The target is thioredoxin-dependent peroxiredoxin.

Target sequence: MPDTLTETGQTAPDFTLPRDDGAPVTLSAQRPAPVVLYFYPKDDTSGCTKEAIAFSGLLAEFEAAGARVFGISKDSLAKHGKFRSKHELSVPLLSDEDGDVCERYGVWVEKSMYGKRFMGIERATVLIDGTGRIARIWRKVKVPGHAEEVLEAVRAL

Starting nanobody sequence: EVQLVESGGGLVQPGGSLTLSCAASGFTFDDVDMAWYRQAPGKKRELVAGIDSDGYEFYMDSVKGRFTISRDNAKNSVYLQMNSLRAEDTAVYYCATPNPKNPFSYDLDENPLWGQGTLVTVSS

Folding the sequences together gives this model.
């Protein structure tokens, strides 16, 4: 029997995660709004900063399309707060530091560097429709143009 | 031209601390993995610690818990905070990046680009 797969058409795993500038967020409480979850490796690194700025810059357009957007990493709430302040980010950031959401979404993967292996977050984005089902998954995301592509996918729901 | 310039080495007593810095120029620093290597007298150059472009860190067992690698992409710099130094940490320390012309492997046998090194001497 397959263990768990995060695949298009399946119900997205529910969770409640703390948010750096607000109340905790429960995924199922967002229905019937579509939800964009973007998983990123670490606060305040070049790619992660560019991604957060891109989603922040389009946040009003995501909201106009009726969607909610959340960034998720294993950084602490304190690190999320510093990251937000430093770059004036508007996108909500959720901490999976003490959770297992990245694992359950299949984005906690083995990485390697200089012959050494370690676990880390694969940059990925999951679009969840208003019924709570996964509508689209982007894996191994390249940041340029990505937030715009996700917005188009939201609008096509 | 690609340049890696290490600094911060010196003489320190056992149990002491030093911070090494590496300033990088001539390439897109944000997108590459960075590492520190060291070479003790009469020994092969060995990997010490690395930090990938996403900010994930690794350490060899001999330095884990004592050394901390970090990077500041705004300053094109990578750092090595060395605490609880021991005599066996005496070495020339080198900052390294994957060779842009050969990006296919990150093995210790890679032909990375190196700085000129900075000497750390731990002596009582």
């Amino acid at each position: 029997m397959p263990d768990t797969l995060t695949e298009t058409g399946q119900t997205a795993p529910d969770f409640t995660l703390p948010r750096d500038d607000g109340a905790p967020v429960t995924l199922s409480a967002q229905r019937p709004a579509p939800v964009v979850l973007y998983f990123y490796p670490k606060d305040d690194t070049s790619g992660c900063t560019k991604e957060a700025i891109a989603f922040s810059g389009l946040l009003a357009e995501f909201e106009a399309a009726g969607a909610r957007v959340f960034g998720i990493s294993k950084d602490s709430l304190a690190k999320h707060g510093k990251f937000r302040s430093k770059h004036e980010l508007s996108v909500p950031l959720l901490s999976d530091e003490d959770g297992d959401v990245c694992e359950r979404y299949g984005v906690w993967v083995e990485k390697s560097m200089y012959g050494k292996r370690f676990m880390g977050i694969e940059r990925a984005t999951v679009l969840i429709d208003g019924t709570g089902r996964i509508a689209r998954i982007w894996r191994k995301v390249k940041v340029p143009g990505h937030a715009e592509e996700v917005l188009e996918a939201v609008r096509a729901l | 031209e690609v340049q890696l310039v290490e600094s911060g080495g010196g003489l320190v007593q056992p149990g002491g601390s030093l911070t090494l810095s590496c300033a990088a120029s001539g390439f897109t620093f944000d997108d590459v993995d960075m590492a520190w290597y060291r070479q003790a007298p009469g020994k092969k150059r060995e990997l010490v610690a690395g930090i990938d472009s996403d900010g994930y860190e690794f350490y060899m067992d001999s330095v884990k818990g004592r050394f901390t690698i970090s990077r500041d992409n705004a300053k094109n710099s990578v750092y090595l905070q060395m605490n609880s130094l021991r005599a066996e940490d005496t070495a020339v320390y080198y900052c390294a990046t994957p060779n842009p012309k050969n990006p296919f492997s990150y093995d210790l046998d890679e032909n990375p680009l190196w700085g000129q090194g900075t000497l750390v001497t731990v002596s009582s």

All structures and shifts in binding described here are computed predictions, not measurements.

## Trial 1: Tyr56

What happens if we change the binder's tyrosine 56 to isoleucine, numbering sequentially along each chain? This CDR2 tyrosine hydrogen bonds to the backbone of target Pro41 and Ile121 and rests against Pro41, Lys42, Lys111, Phe118 and Gly120.

Computed binding goes down, and the starting design remains the current lead. The variant has no reliable placement on the target, plausibly because isoleucine lacks both the broad ring and the hydroxyl.

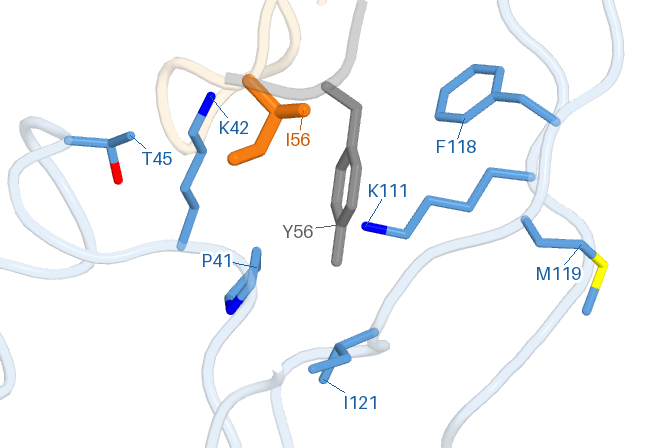
Tyrosine 56 to isoleucine, with the old side chain gray, the new one orange and target residues, including Pro41, Phe118 and Ile121, blue. The close-ups each come from a single predicted structure, whose polar contacts are dashed; the text follows the consensus of the predictions, so the two can differ.

## Trial 2: Leu108

Leu108, in the binder's CDR3, makes no lasting contact with the target. Does changing leucine 108 to glycine matter?

It brings a predicted gain, and Gly108 is carried forward. Glycine makes no lasting contact either, but binder Tyr37 now meets target Tyr114, binder Asp52 forms a salt bridge with target Lys111, and binder Asp33 stops packing against Tyr114. The effect seems indirect, perhaps through a more flexible loop.

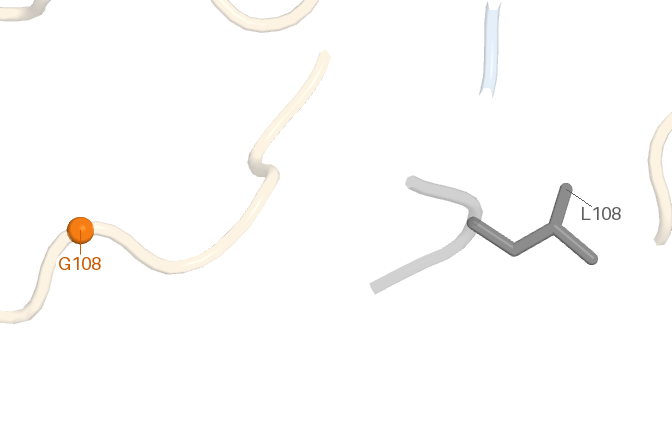
Leucine 108 to glycine, with the old binder laid onto the new pose and no target residue near enough to draw.

## Trial 3: Asp33

In CDR1, Asp33 touches target Met113 and has a backbone hydrogen bond to target Tyr114. How does aspartate 33 to phenylalanine fare?

The predicted loss is large. No convincing complex emerges, which suggests that a bulky ring does not fit here, even beside hydrophobic neighbors.

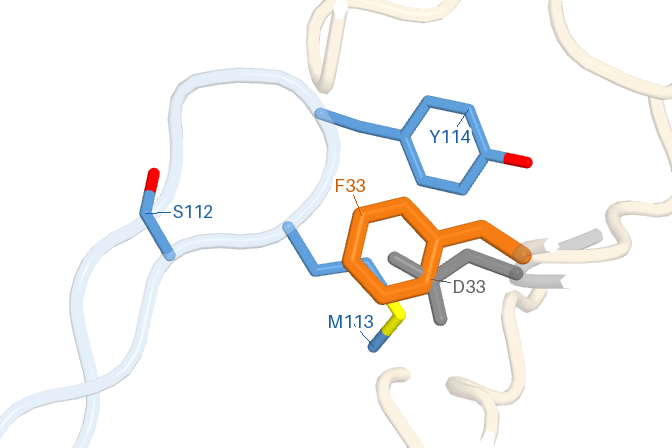
Aspartate 33 to phenylalanine, with target Ser112, Met113 and Tyr114.

## Trial 4: Tyr56

What about tyrosine 56 to serine, at the binder position that hydrogen bonds to target Pro41 and Ile121?

Computed binding falls sharply, and the binding geometry becomes uncertain. Serine keeps a hydroxyl but probably cannot reach the target backbone with it.

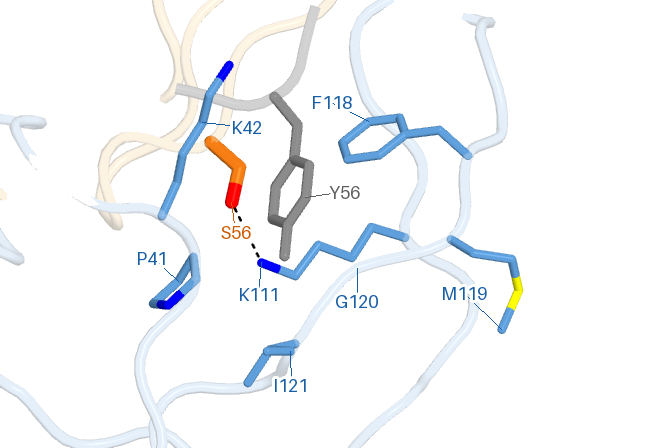
Tyrosine 56 to serine, near target Pro41, Gly120 and Ile121.

## Trial 5: Tyr56

The same binder ring lies against target Phe118 and Gly120. What follows from tyrosine 56 to valine?

This variant is expected to be a much weaker binder and cannot be placed with confidence. Valine is hydrophobic, but likely too short to cover the surface the ring spans.

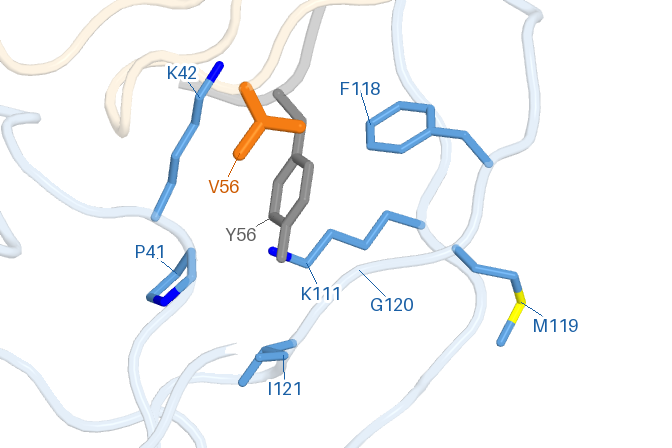
Tyrosine 56 to valine, near target Pro41, Phe118 and Gly120.

## Trial 6: Tyr56

And tyrosine 56 to arginine, where the binder's ring meets target Lys42 and Lys111?

The change is computed to be strongly unfavorable, with no dependable pose. Arginine has length and hydrogen bond donors, but it may fit poorly and would bring positive charge close to those lysines.

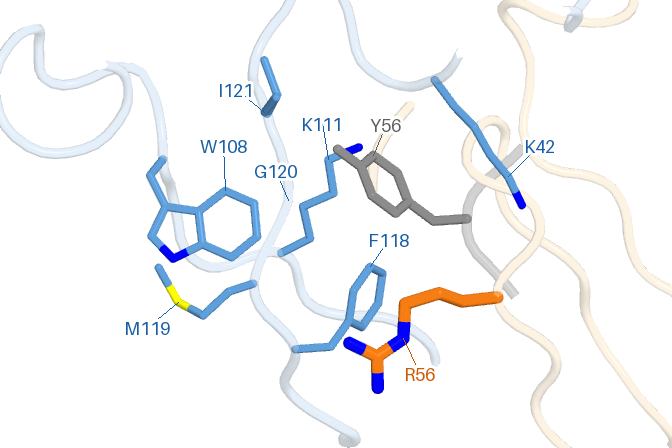
Tyrosine 56 to arginine, near target Lys42, Trp108 and Lys111.

## Trial 7: Ile51

Ile51, in CDR2, only grazes target Met113. What would you expect from isoleucine 51 to leucine?

It is predicted to be tolerated, with essentially no difference, and the current lead keeps isoleucine. Leucine grazes Met113 too, and its similar size may explain the result. Elsewhere, binder Asp30 replaces binder Asn73 against target Ser46, and binder Asp52 gains contact with target Phe118.

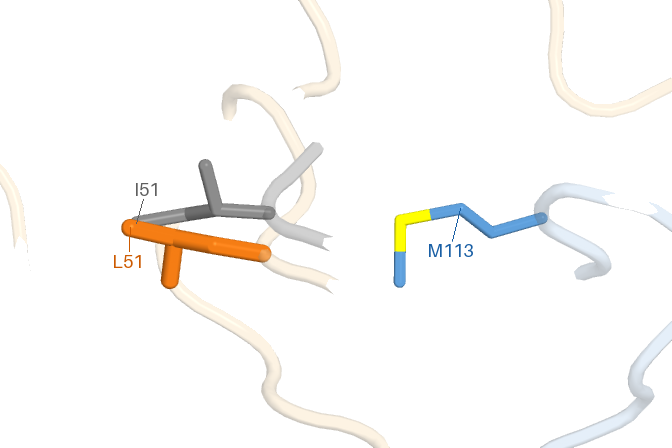
Isoleucine 51 to leucine, with target Met113.

## Trial 8: Ala35

What does alanine 35 to tyrosine do in CDR1, where the alanine sits against target Tyr114?

Computed binding goes down steeply. The variant finds no clear docking position, and a likely reason is that Tyr114 already occupies the space another ring would need.

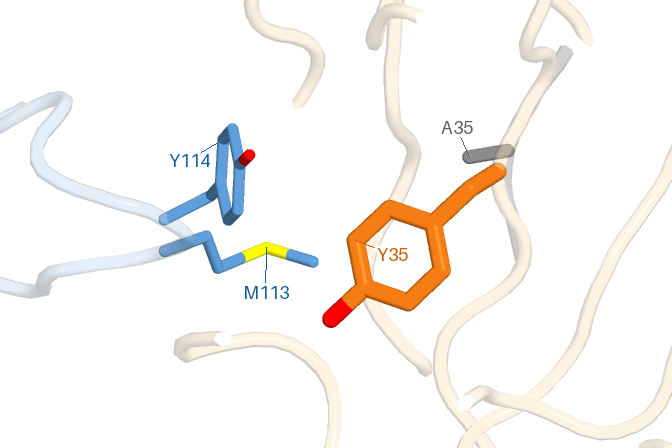
Alanine 35 to tyrosine, with target Met113 and Tyr114.

## Trial 9: Gly50

Gly50, in CDR2, makes only glancing contact with target Met113. Where does glycine 50 to arginine take us?

It gives a large predicted loss and no trustworthy pose. Light contact need not mean spare room, and a long, charged side chain may crowd this spot.

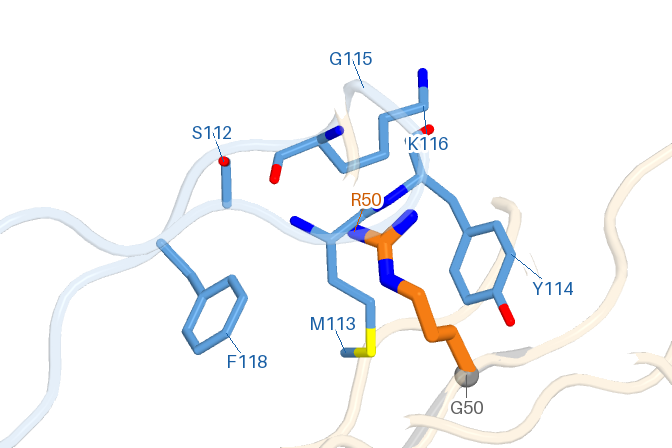
Glycine 50 to arginine, laid onto the earlier design's pose, near target Met113, Tyr114 and Lys116.

## Trial 10: Asp54

Asp54, in CDR2, touches target Pro41 and forms salt bridges with target Lys111 and Arg123. What comes of aspartate 54 to tyrosine?

The change is predicted to be severely damaging, leaving the complex poorly defined. Tyrosine adds bulk and removes a negative charge that presumably suits this basic patch.

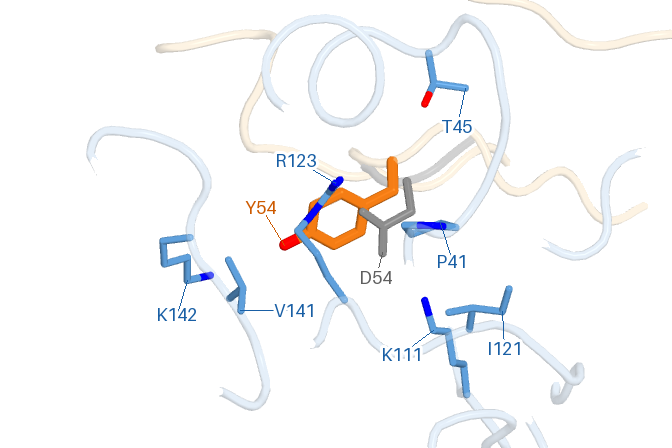
Aspartate 54 to tyrosine, near target Pro41, Lys111 and Arg123.

## Trial 11: Asp52

How about aspartate 52 to threonine? In the current lead, this CDR2 residue has a salt bridge with target Lys111 and leans on target Met113.

The result is a predicted loss. Threonine touches Met113 and Phe118 but gives up the salt bridge, while binder Asp33 loses its backbone hydrogen bond to target Tyr114 and binder Asn73 leaves target Ser46. Its branched side chain may nudge the neighboring loops out of position.

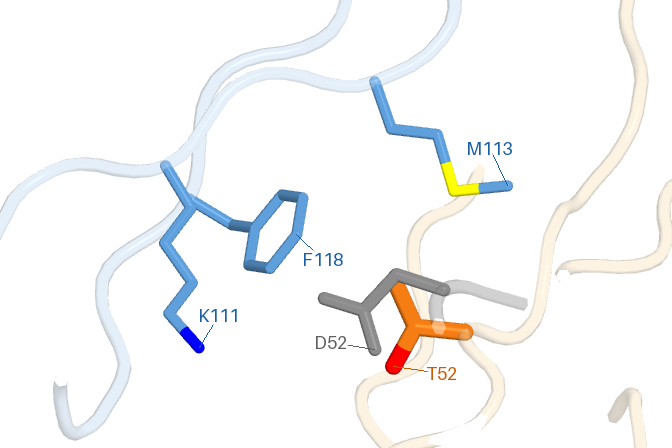
Aspartate 52 to threonine, with target Lys111, Met113 and Phe118.

## Trial 12: Tyr56

With Gly108 in the binder, how does tyrosine 56 to isoleucine behave? The tyrosine still bonds to the backbone of target Pro41 and Ile121.

Computed binding drops far below that of the current lead, again without a reliable placement. The altered CDR3 apparently cannot make up for the missing ring and hydroxyl.

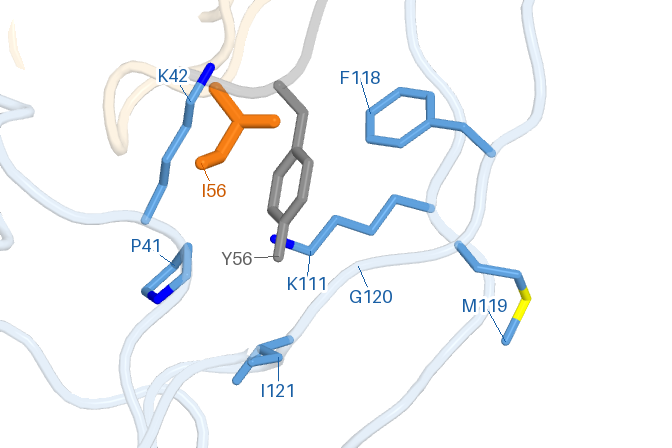
Tyrosine 56 to isoleucine, near target Pro41, Gly120 and Ile121.

## Trial 13: Ile51

What if we change isoleucine 51 to phenylalanine, where the binder just brushes target Met113?

A much weaker binder is expected, and no clear pose emerges. So faint a contact does not explain this. Since leucine is tolerated, the larger ring may disturb the nanobody's own packing beneath CDR2.

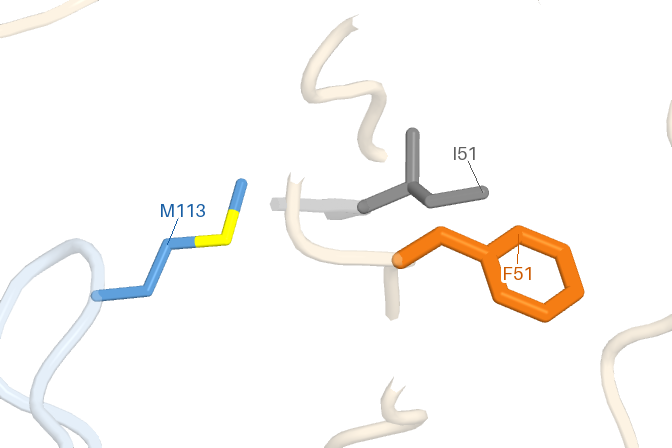
Isoleucine 51 to phenylalanine, with target Met113.

## Trial 14: Pro98

Pro98, in CDR3, rests against target Tyr114. What is the effect of proline 98 to methionine?

It is computed to be highly unfavorable, and the binder's position becomes uncertain. Proline restrains the backbone and packs well against aromatic rings, so flexible methionine may cost both loop shape and fit.

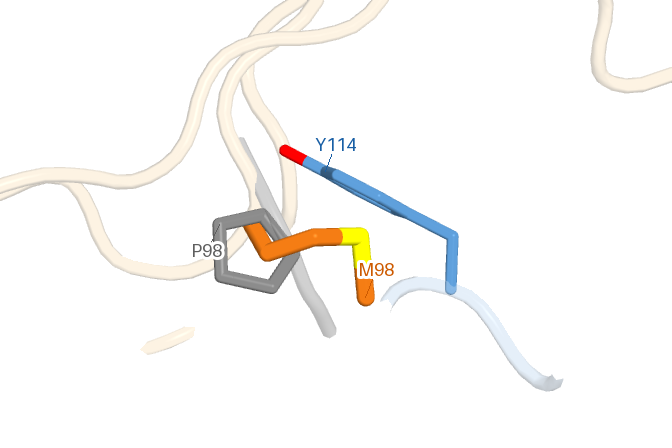
Proline 98 to methionine, with target Tyr114.

## Trial 15: Tyr56

How does tyrosine 56 to methionine turn out, given the binder ring's place among target Pro41, Lys42 and Phe118?

The predicted loss is large, with no credible bound arrangement. Methionine is long and hydrophobic, but probably cannot stand in for a flat ring tipped with a hydrogen bond donor.

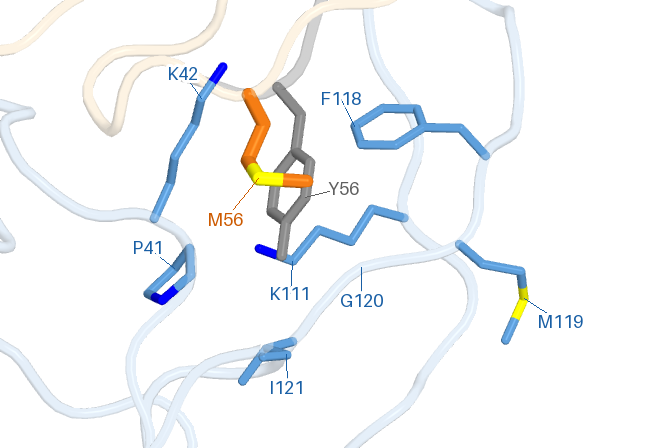
Tyrosine 56 to methionine, near target Pro41, Lys42 and Phe118.

## Trial 16: Asp52

Binder Asp52 pairs with target Lys111 and touches target Met113. What would you expect from aspartate 52 to serine?

Computed binding goes up sharply, and Ser52 joins Gly108 in the current lead. Serine keeps the Met113 contact without the salt bridge, and binder Asn73 leaves target Ser46, so contacts alone do not explain the gain. Threonine also removes the charge yet fares worse than aspartate, which points to serine's small, unbranched shape as the likely advantage.

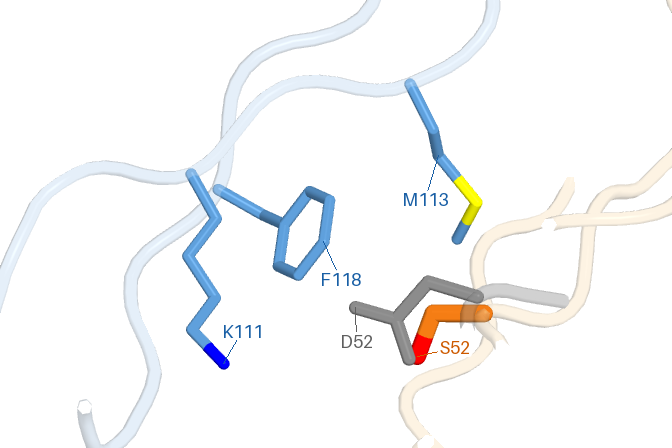
Aspartate 52 to serine, with target Lys111, Met113 and Phe118.

## Trial 17: Phe58

Phe58, in CDR2, lies against target Met113 and Lys116. How does phenylalanine 58 to leucine fare?

The change is predicted to be advantageous, and Leu58 enters the current lead. Leucine keeps those contacts and adds target Phe118, perhaps because it settles among these side chains more easily than a rigid ring.

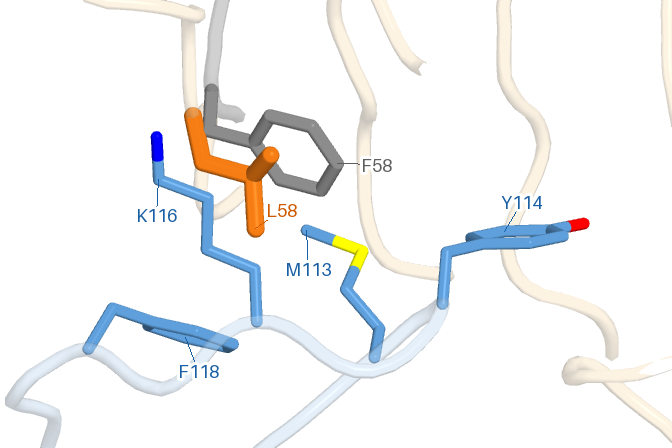
Phenylalanine 58 to leucine, near target Met113, Lys116 and Phe118.

## Trial 18: Gly50

What happens with glycine 50 to glutamate, where the binder skims target Met113?

Computed binding falls a long way, and the current lead stands. The variant cannot be placed reliably. Because arginine and glutamate carry opposite charges and both fare badly, the likely problem is bulk, or burying a charge of either sign.

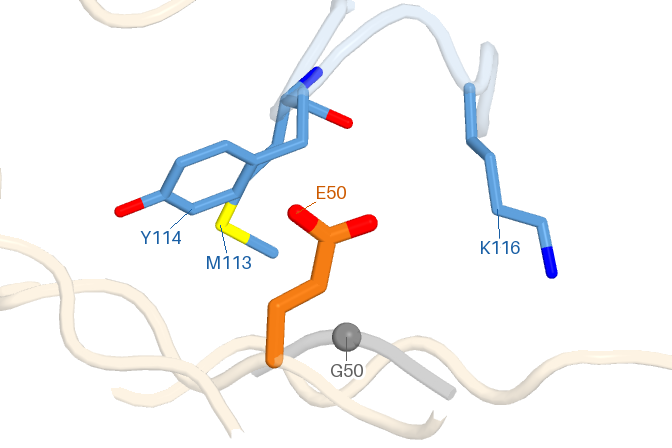
Glycine 50 to glutamate, with target Met113, Tyr114 and Lys116.

## What the predictions favor

The best design overall combines leucine 108 to glycine, aspartate 52 to serine and phenylalanine 58 to leucine. Its interface is modelled with confidence, and it is expected to be a much stronger binder than the start.

Final sequence: EVQLVESGGGLVQPGGSLTLSCAASGFTFDDVDMAWYRQAPGKKRELVAGISSDGYELYMDSVKGRFTISRDNAKNSVYLQMNSLRAEDTAVYYCATPNPKNPFSYDGDENPLWGQGTLVTVSS

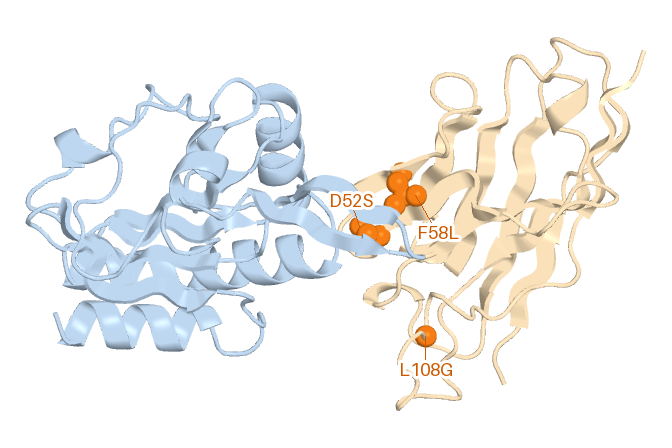
The whole final complex, with the target pale blue, the binder pale orange and the side chains that differ from the start as orange spheres.

So what does this target want from a binder? Around target Pro41, Lys111 and Ile121, the predictions favor tyrosine at binder position 56, where it packs broadly and hydrogen bonds to the target backbone, and aspartate at 54, where it pairs with Lys111.

Along the target stretch from Met113 to Phe118, they favor a close fit built largely from compact side chains. Binder Ala35, Tyr37, Leu47, Pro98 and Pro112 surround target Tyr114, which also has backbone hydrogen bonds with binder Asp33 and Ala96. Binder Asp33, a small Ser52 and an aliphatic Leu58 meet target Met113, while binder Leu47, Leu58 and Tyr59 hold target Lys116. Away from direct contact, glycine is preferred to leucine at binder position 108.

The predictions argue against replacing the binder's Tyr56, Asp54 or Pro98, putting aromatic rings at 33, 35 or 51, placing long charged side chains at 50, or using branched threonine at 52.